Side-chain replacements in a minibinder against a Cytophagales calcium-binding protein

The starting design is a helical minibinder of 94 residues that lays its third and fourth helices against the strands and loops of a calcium-binding protein from Cytophagales. All structures and binding outcomes here are computed predictions, not measurements.

Target: MLSEEEIEQKIYDEIIVDCYDELEASAGWYNYLEENLLFPFKATAQLKKRAGSTELQEVEILGLASRPEDFTGKDFNLQMQSGDYIFPVAYSQLSNLRASPETLEAFTVWDYWVRK

Starting design: SRQEQLERRTAERVNELIETPLLQEFFRAVGMGSDKEVDAFFSALSNYIENGNEGGVISFVESLARQFGPDVTQPLVDAVKAEAVEVYREARAQ

Predicted complex (target, then binder):
Amino acid sequence: MLSEEEIEQKIYDEIIVDCYDELEASAGWYNYLEENLLFPFKATAQLKKRAGSTELQEVEILGLASRPEDFTGKDFNLQMQSGDYIFPVAYSQLSNLRASPETLEAFTVWDYWVRK
Amino acid sequence: SRQEQLERRTAERVNELIETPLLQEFFRAVGMGSDKEVDAFFSALSNYIENGNEGGVISFVESLARQFGPDVTQPLVDAVKAEAVEVYREARAQ
Repeated sequence: MLSEEEIEQKIYDEIIVDCYDELEASAGWYNYLEENLLFPFKATAQLKKRAGSTELQEVEILGLASRPEDFTGKDFNLQMQSGDYIFPVAYSQLSNLRASPETLEAFTVWDYWVRK
Repeated sequence: SRQEQLERRTAERVNELIETPLLQEFFRAVGMGSDKEVDAFFSALSNYIENGNEGGVISFVESLARQFGPDVTQPLVDAVKAEAVEVYREARAQ
């Protein structure tokens, strides 16, 4: 389990080192997540319907759906599968992640960054 | 409540957007025609409006275009991004 100091060192000395604008930082995050997230993994997705109800669905997460330039906000997209259905889902729509320790660590680093 | 009002206004604006000729053209171009697919679009865009920011709205539209419609023209994608950002701003202008 990483300490707060170790997380900050990873972010500023490795992930976004020498980045001077949002697009450079976005690419740094893409590279870090692409290298450290291990797919597939299972999660619970919160999905709203036009009719007004909200469903919690058990899904499989197959990969990143975002490109290097897409990490400029506080969220990013993952490719989810539910049965034969595949669609991009925001990381923030997911809970109850059942993934490798490496994947959970990477998400912890991201969570720390977007919480700031 | 204020949160319930944001959710209601978001649902209204996103449903209106979905029914525009622009979004119908986009759905056709990316191959999204089923109720399940349109509900997934509704859910994701609503999430970015309620809990995210303009960057998230933009990135969602780009991710959709890349995943489902690699041949979709950039002018169409740019137009959809612009309208989605306008919906974001309208829903949150309370």

On binder helix 3, Asp39 and Ser43 hydrogen-bond to the backbone of target Arg50 and Lys48, respectively, with Phe42 lying alongside. Binder Asp35 and Asp39 form salt bridges to target Arg50, and Glu50 forms one to target Lys48. Nearby, binder Met32, Ala40, Phe60, Leu64 and Phe68 gather around target Phe87. Each variant is made from and compared with the incumbent, the best design so far.

Next to the incumbent, the variant with D39Q and S43E is predicted to bind far worse. It cannot be placed reliably on the target, so there are no new contacts to read. The pair removes a charge partner of target Arg50 and alters both side chains that reach the backbone there; either replacement could be responsible.

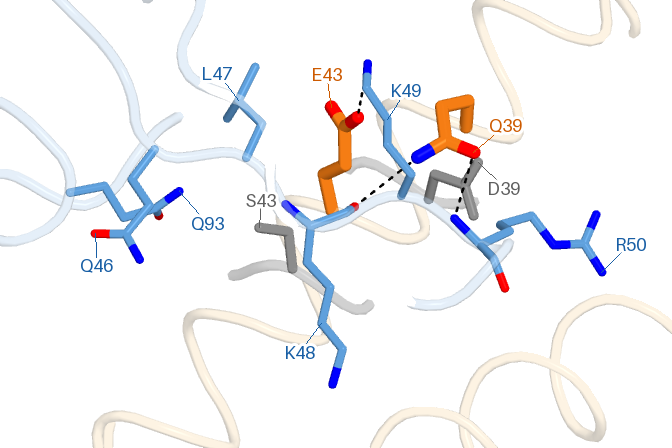
D39Q and S43E beside target Lys48, Lys49, Arg50 and Gln93, with old side chains gray, new ones orange and target residues blue. Here and below, any dashes link polar atoms that lie close in one sampled model; the text follows the consensus of the predictions, so the two can differ.

The computed binding call for A40V with F68Y is essentially no change. Val40 in helix 3 touches target Phe87 as alanine did. The loop residue Tyr68 keeps Phe87 too, but exchanges contact with target Pro88 for a hydrogen bond to the Ile86 backbone, with no evident net benefit.

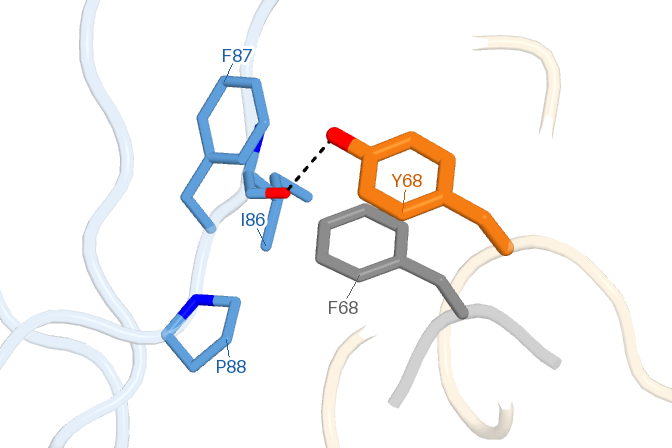
F68Y beside target Ile86, Phe87 and Pro88.

For E37L with Y48L, both in helix 3, the model expects binding to hold. Leu37 keeps target Tyr85 and adds Phe87. Leu48 gives up the tyrosine's contacts with target Asp75 and Ala90 and its hydrogen bond to Asn77, which it only grazes. A gain may offset a loss, or neither may matter much.

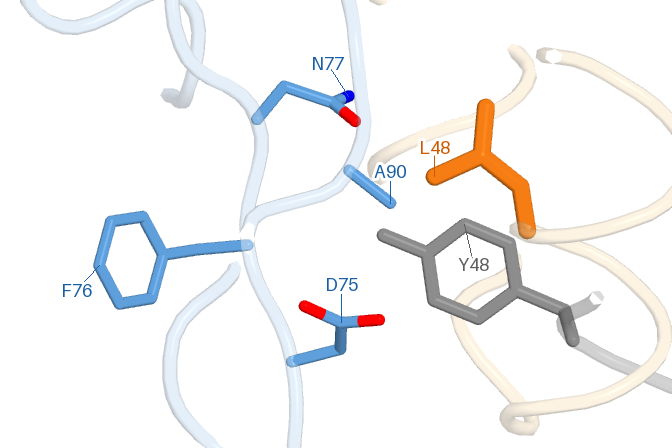
Y48L among target Asp75, Asn77 and Ala90.

Modeled next is E37Y with N47R, and the pair appears to leave binding about where it was. Tyr37 adds target Phe87 to Tyr85, as leucine did. Farther along helix 3, Arg47 retains target Ser92 and Gln93 and adds a bond to the Ser92 backbone. Salt bridges rearrange elsewhere, with target Arg50 passing from binder Asp35 and Asp39 to Glu19.

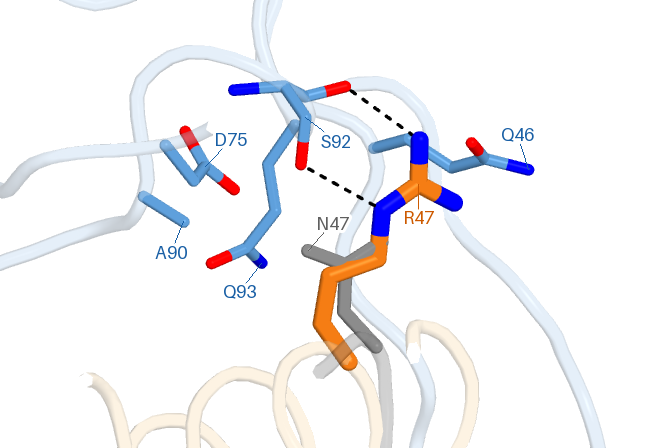
N47R near target Ser92 and Gln93.

There is reason to expect that E37D with S43D makes binding weaker. The binder sits differently, and although Asp37 gains a hydrogen bond to target Tyr85, Asp43 rests against target Lys49, without serine's bonds to Lys48 and Gln93. A carboxylate normally cannot donate a hydrogen bond, which may matter at 43, but the pair does not isolate it.

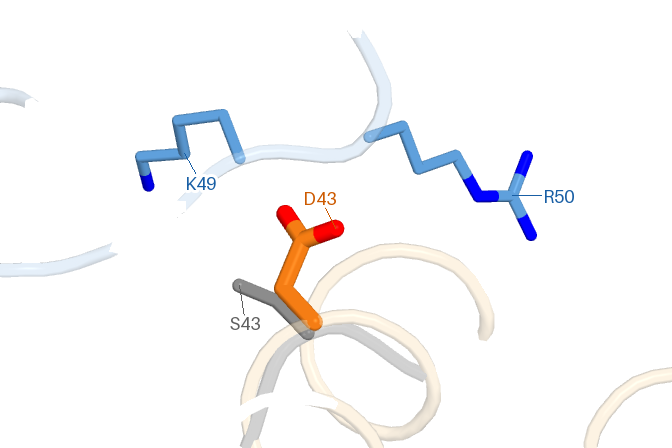
S43D near target Lys49 and Arg50, with the old binder overlaid on the new pose.

Against the incumbent, the S43V variant is predicted to bind far worse, and no dependable arrangement emerges. Valine lacks the hydroxyl that bonded to the target's Lys48 backbone and Gln93, and it branches close to the helix. Both features plausibly suit this polar site poorly.

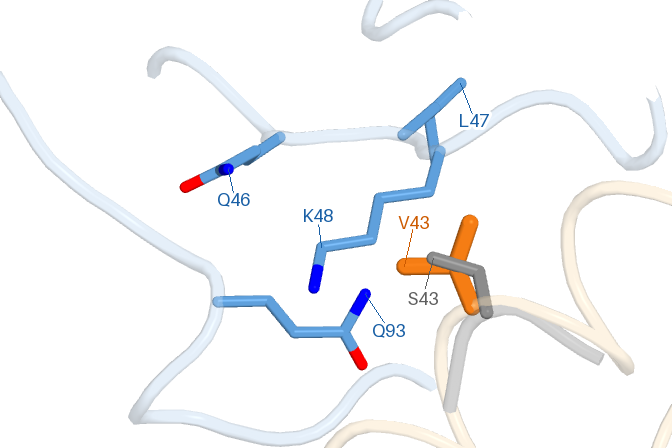
S43V with target Leu47, Lys48 and Gln93.

The prediction for N15Y is a large loss of binding. Asn15, in helix 1, lies against target Arg50, whereas the tyrosine variant finds no convincing seat. The ring may crowd the binder residues that surround this arginine, though that remains an inference.

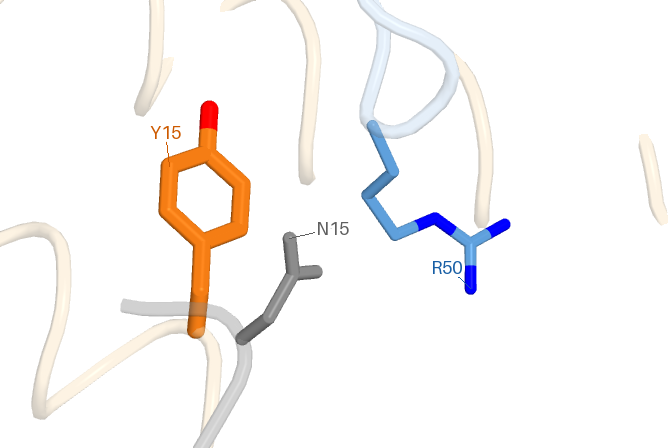
N15Y beside target Arg50, with the variant overlaid on the earlier pose.

For A44Y, the model expects binding to fall. Ala44 in helix 3 only brushes target Gln93, while tyrosine reaches Leu47, Phe87, Val89 and Gln93. Binder Asp35 and Asp39 lose their salt bridges to target Arg50, but that also happened in a neutral variant. More likely, the ring is too bulky for this closely fitting face.

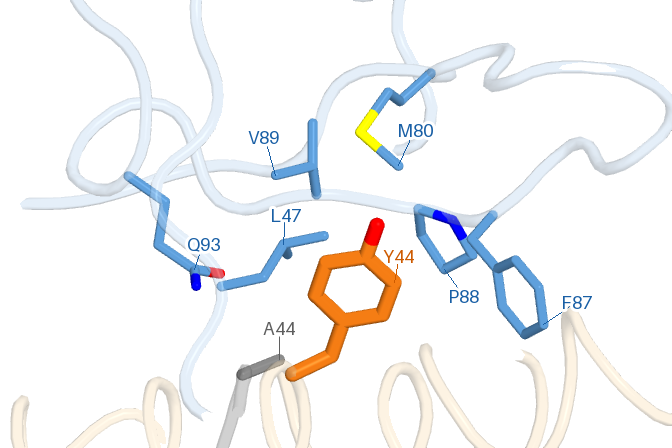
A44Y among target Leu47, Phe87, Val89 and Gln93.

What is modeled here is S46E with S63Y, and it appears to impair binding severely, leaving the binder's placement uncertain. Ser46 in helix 3 had no consistent partner, while Ser63 in helix 4 bonded to target Asn77 and the Ala65 backbone. That makes the ring at 63 the likelier culprit, although the new charge cannot be excluded.

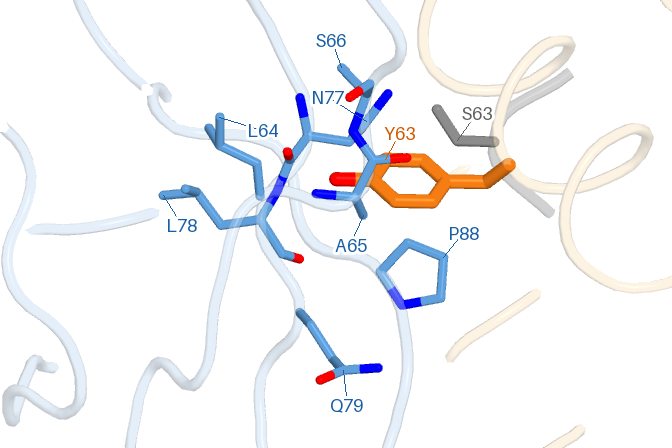
S63Y near target Ala65 and Asn77, with the variant overlaid on the earlier pose.

There is reason to expect that S59Y makes binding neither stronger nor weaker. This helix 4 position trades target Asp70 for Arg67 as the binder shifts, and binder Tyr48 comes against target Pro88. The site seems to accommodate a ring without rewarding it.

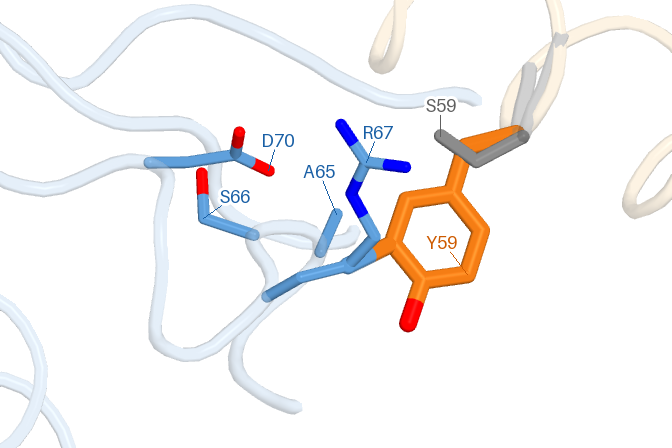
S59Y near target Arg67 and Asp70, with the old binder overlaid on the new pose.

Compared with the incumbent, the S43W variant is predicted to bind worse. Tryptophan spreads over target Ala45 through Lys48, Met80, Val89 and Gln93, and bonds to the Gln46 backbone. Serine's bonds to target Lys48 and Gln93 are gone, however, and the added surface apparently does not repay them.

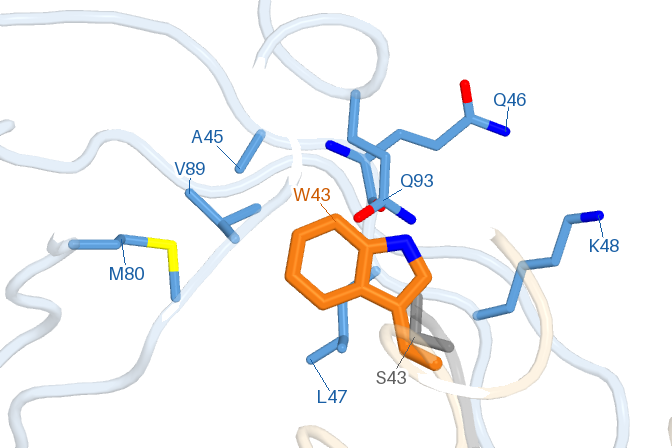
S43W among target Gln46, Leu47, Lys48, Met80, Val89 and Gln93.

The computed call for S43T with F68Y is a loss of binding. Thr43 keeps the bond to the target's Lys48 backbone but drops the one to Gln93, while Tyr68 leaves target Phe87 and Pro88 for Ile86. Since F68Y was tolerated in another pairing, suspicion falls on the branched threonine.

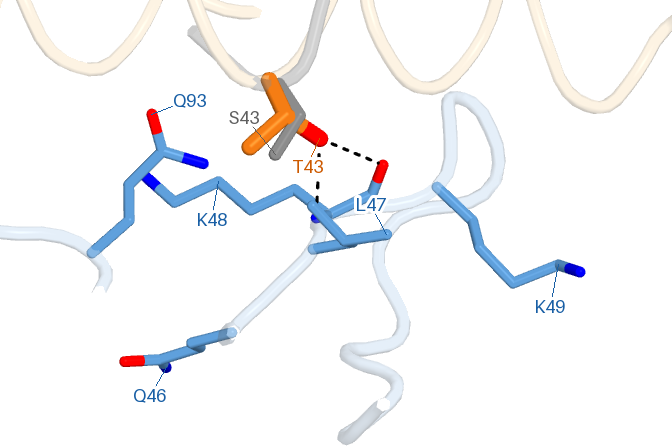
S43T beside target Leu47, Lys48 and Gln93.

For S43N, the model expects binding to rise sharply, and this variant displaces the starting design as incumbent. Asn43 has the same partners as serine, touching target Leu47 and bonding to both the Lys48 backbone and Gln93. The binder shifts, however: its Asn15 now bonds to the target's Arg50 backbone, its Ala44 meets target Pro88, and its Asn47 turns from target Ser92 to Lys48. The longer amide may satisfy the same polar groups while letting the helix settle more favorably.

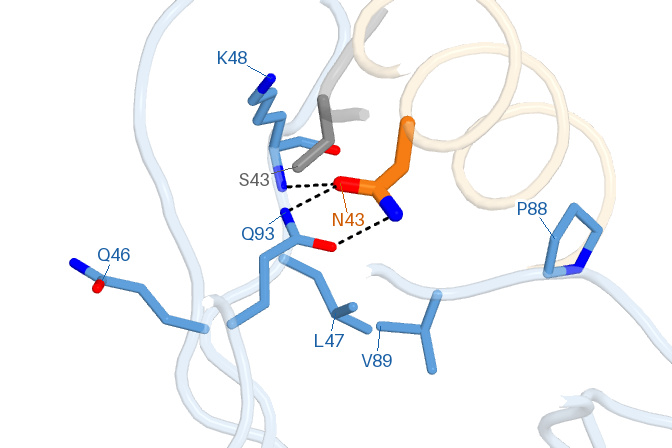
S43N with target Leu47, Lys48, Pro88 and Gln93.

Modeled on this Asn43 background, N15Q appears to leave binding unaffected. Gln15 still lies against target Arg50, but both it and binder Asp39 lack the former bonds to that residue's backbone. New contacts from binder Met32 to target Tyr85 and from Phe60 to target Phe87 may compensate. Asn15 stays.

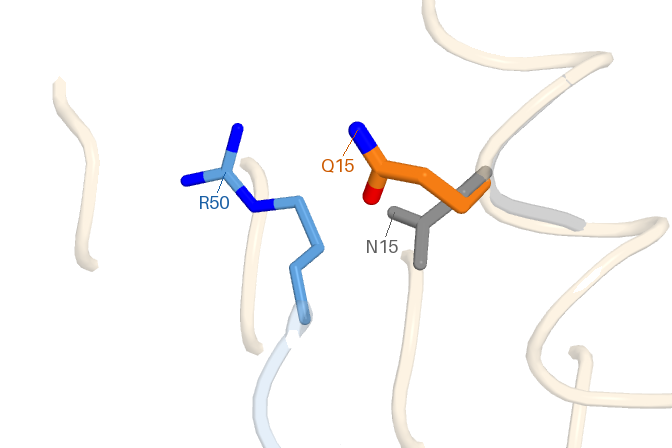
N15Q beside target Arg50.

There is reason to expect that M32L leaves binding about as strong as before. Leucine in this loop touches target Phe87 just as methionine does, suggesting that either hydrophobic chain will serve. The replacement is not kept.

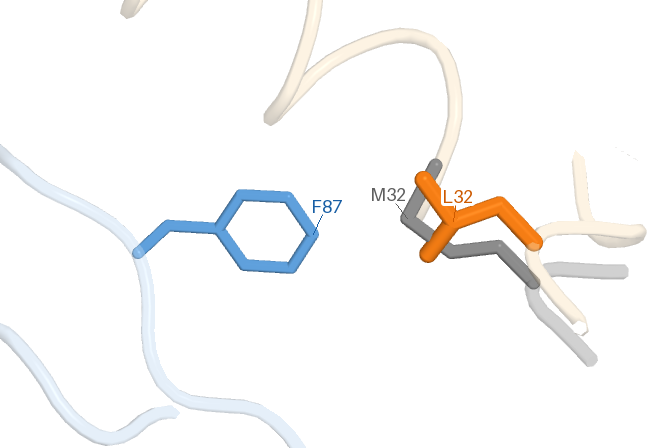
M32L beside target Phe87.

Next to the incumbent, the Y48A variant is predicted to bind worse. Tyr48 now rests against target Asn77 and Pro88, and alanine makes no lasting contact. Some bulk seems useful here, though perhaps not a ring specifically, since leucine was tolerated alongside E37L in the starting design.

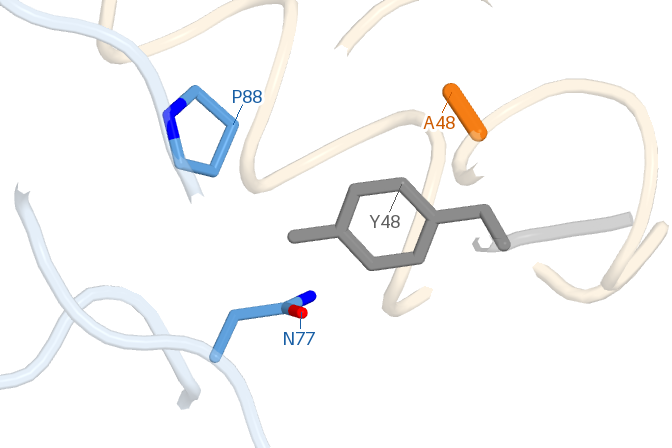
Y48A near target Asn77 and Pro88.

The computed binding call for F68A is a gain, and it joins S43N in the incumbent. Phe68 had come to lie against target Tyr85, which alanine scarcely reaches. Binder Met32 and Gln67 now meet that tyrosine as Glu37 leaves it, and binder Phe60 regains target Phe87. Removing the ring probably lets its neighbors fit the aromatic patch better.

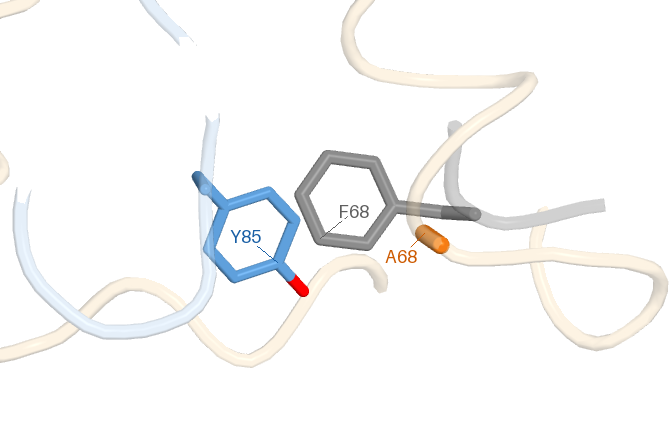
F68A beside target Tyr85.

For V30A with N51Q, the model expects binding to rise, and both are carried forward. Ala30 in helix 2 keeps valine's backbone hydrogen bond to target Tyr85, and binder Ala68 closes against that ring. In helix 3, Asn51 only skimmed target Asp75, whereas the longer Gln51 bonds to Asn77. The benefit could come from less bulk, the new bond or both.

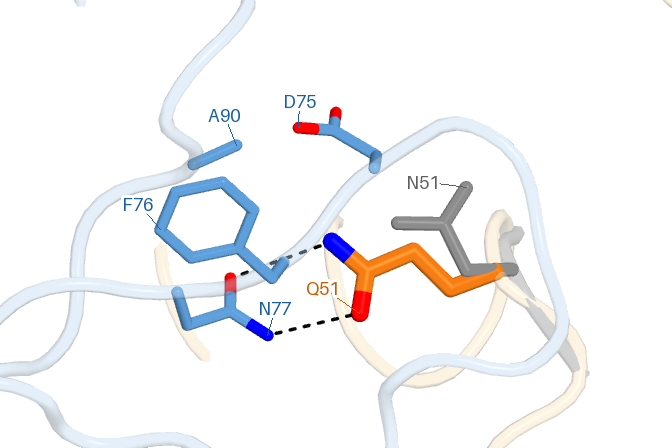
N51Q near target Asp75, Phe76 and Asn77.

The best design overall carries V30A, S43N, N51Q and F68A. It is predicted to bind far better than the start, with a confidently modeled interface.

Final design: SRQEQLERRTAERVNELIETPLLQEFFRAAGMGSDKEVDAFFNALSNYIEQGNEGGVISFVESLARQAGPDVTQPLVDAVKAEAVEVYREARAQ

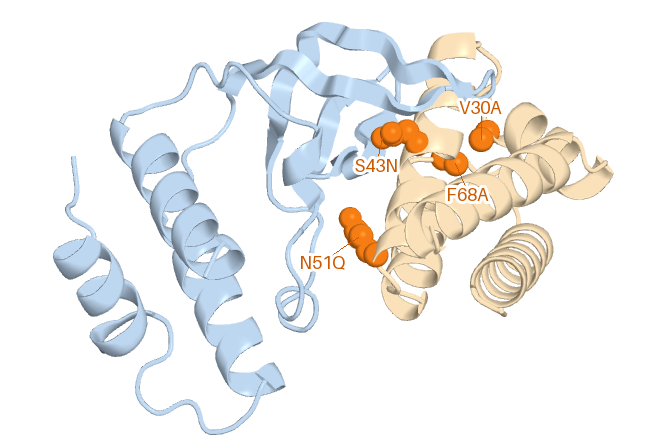
The final complex, with the target pale blue, the binder pale orange and the side chains changed by V30A, S43N, N51Q and F68A as orange spheres.

The predictions favor a binder whose helix 3 makes well-placed polar contacts along target Lys48 to Arg50. The clearest preference is for asparagine at binder position 43, bridging the target's Lys48 backbone and Gln93. Around it, the best design retains acids at 35, 39 and 50 and phenylalanine at 42, though none is tested alone. An amide suits position 15, alanine suits 44, and 48 does better with a substantial side chain.

Over target Tyr85 to Pro88, the predictions favor hydrophobic cover from binder positions 32, 40, 60 and 64, with a small residue at 68. Alanine at 30 and glutamine at 51 are favored as a pair. The replacements to avoid are valine or tryptophan at 43, tyrosine at 15 or 44, and alanine at 48. Paired variants also cast doubt on threonine or acids at 43, glutamine at 39, and S46E with S63Y. On this modeled surface, preserving hydrogen bonds and leaving room to settle does more than adding large rings.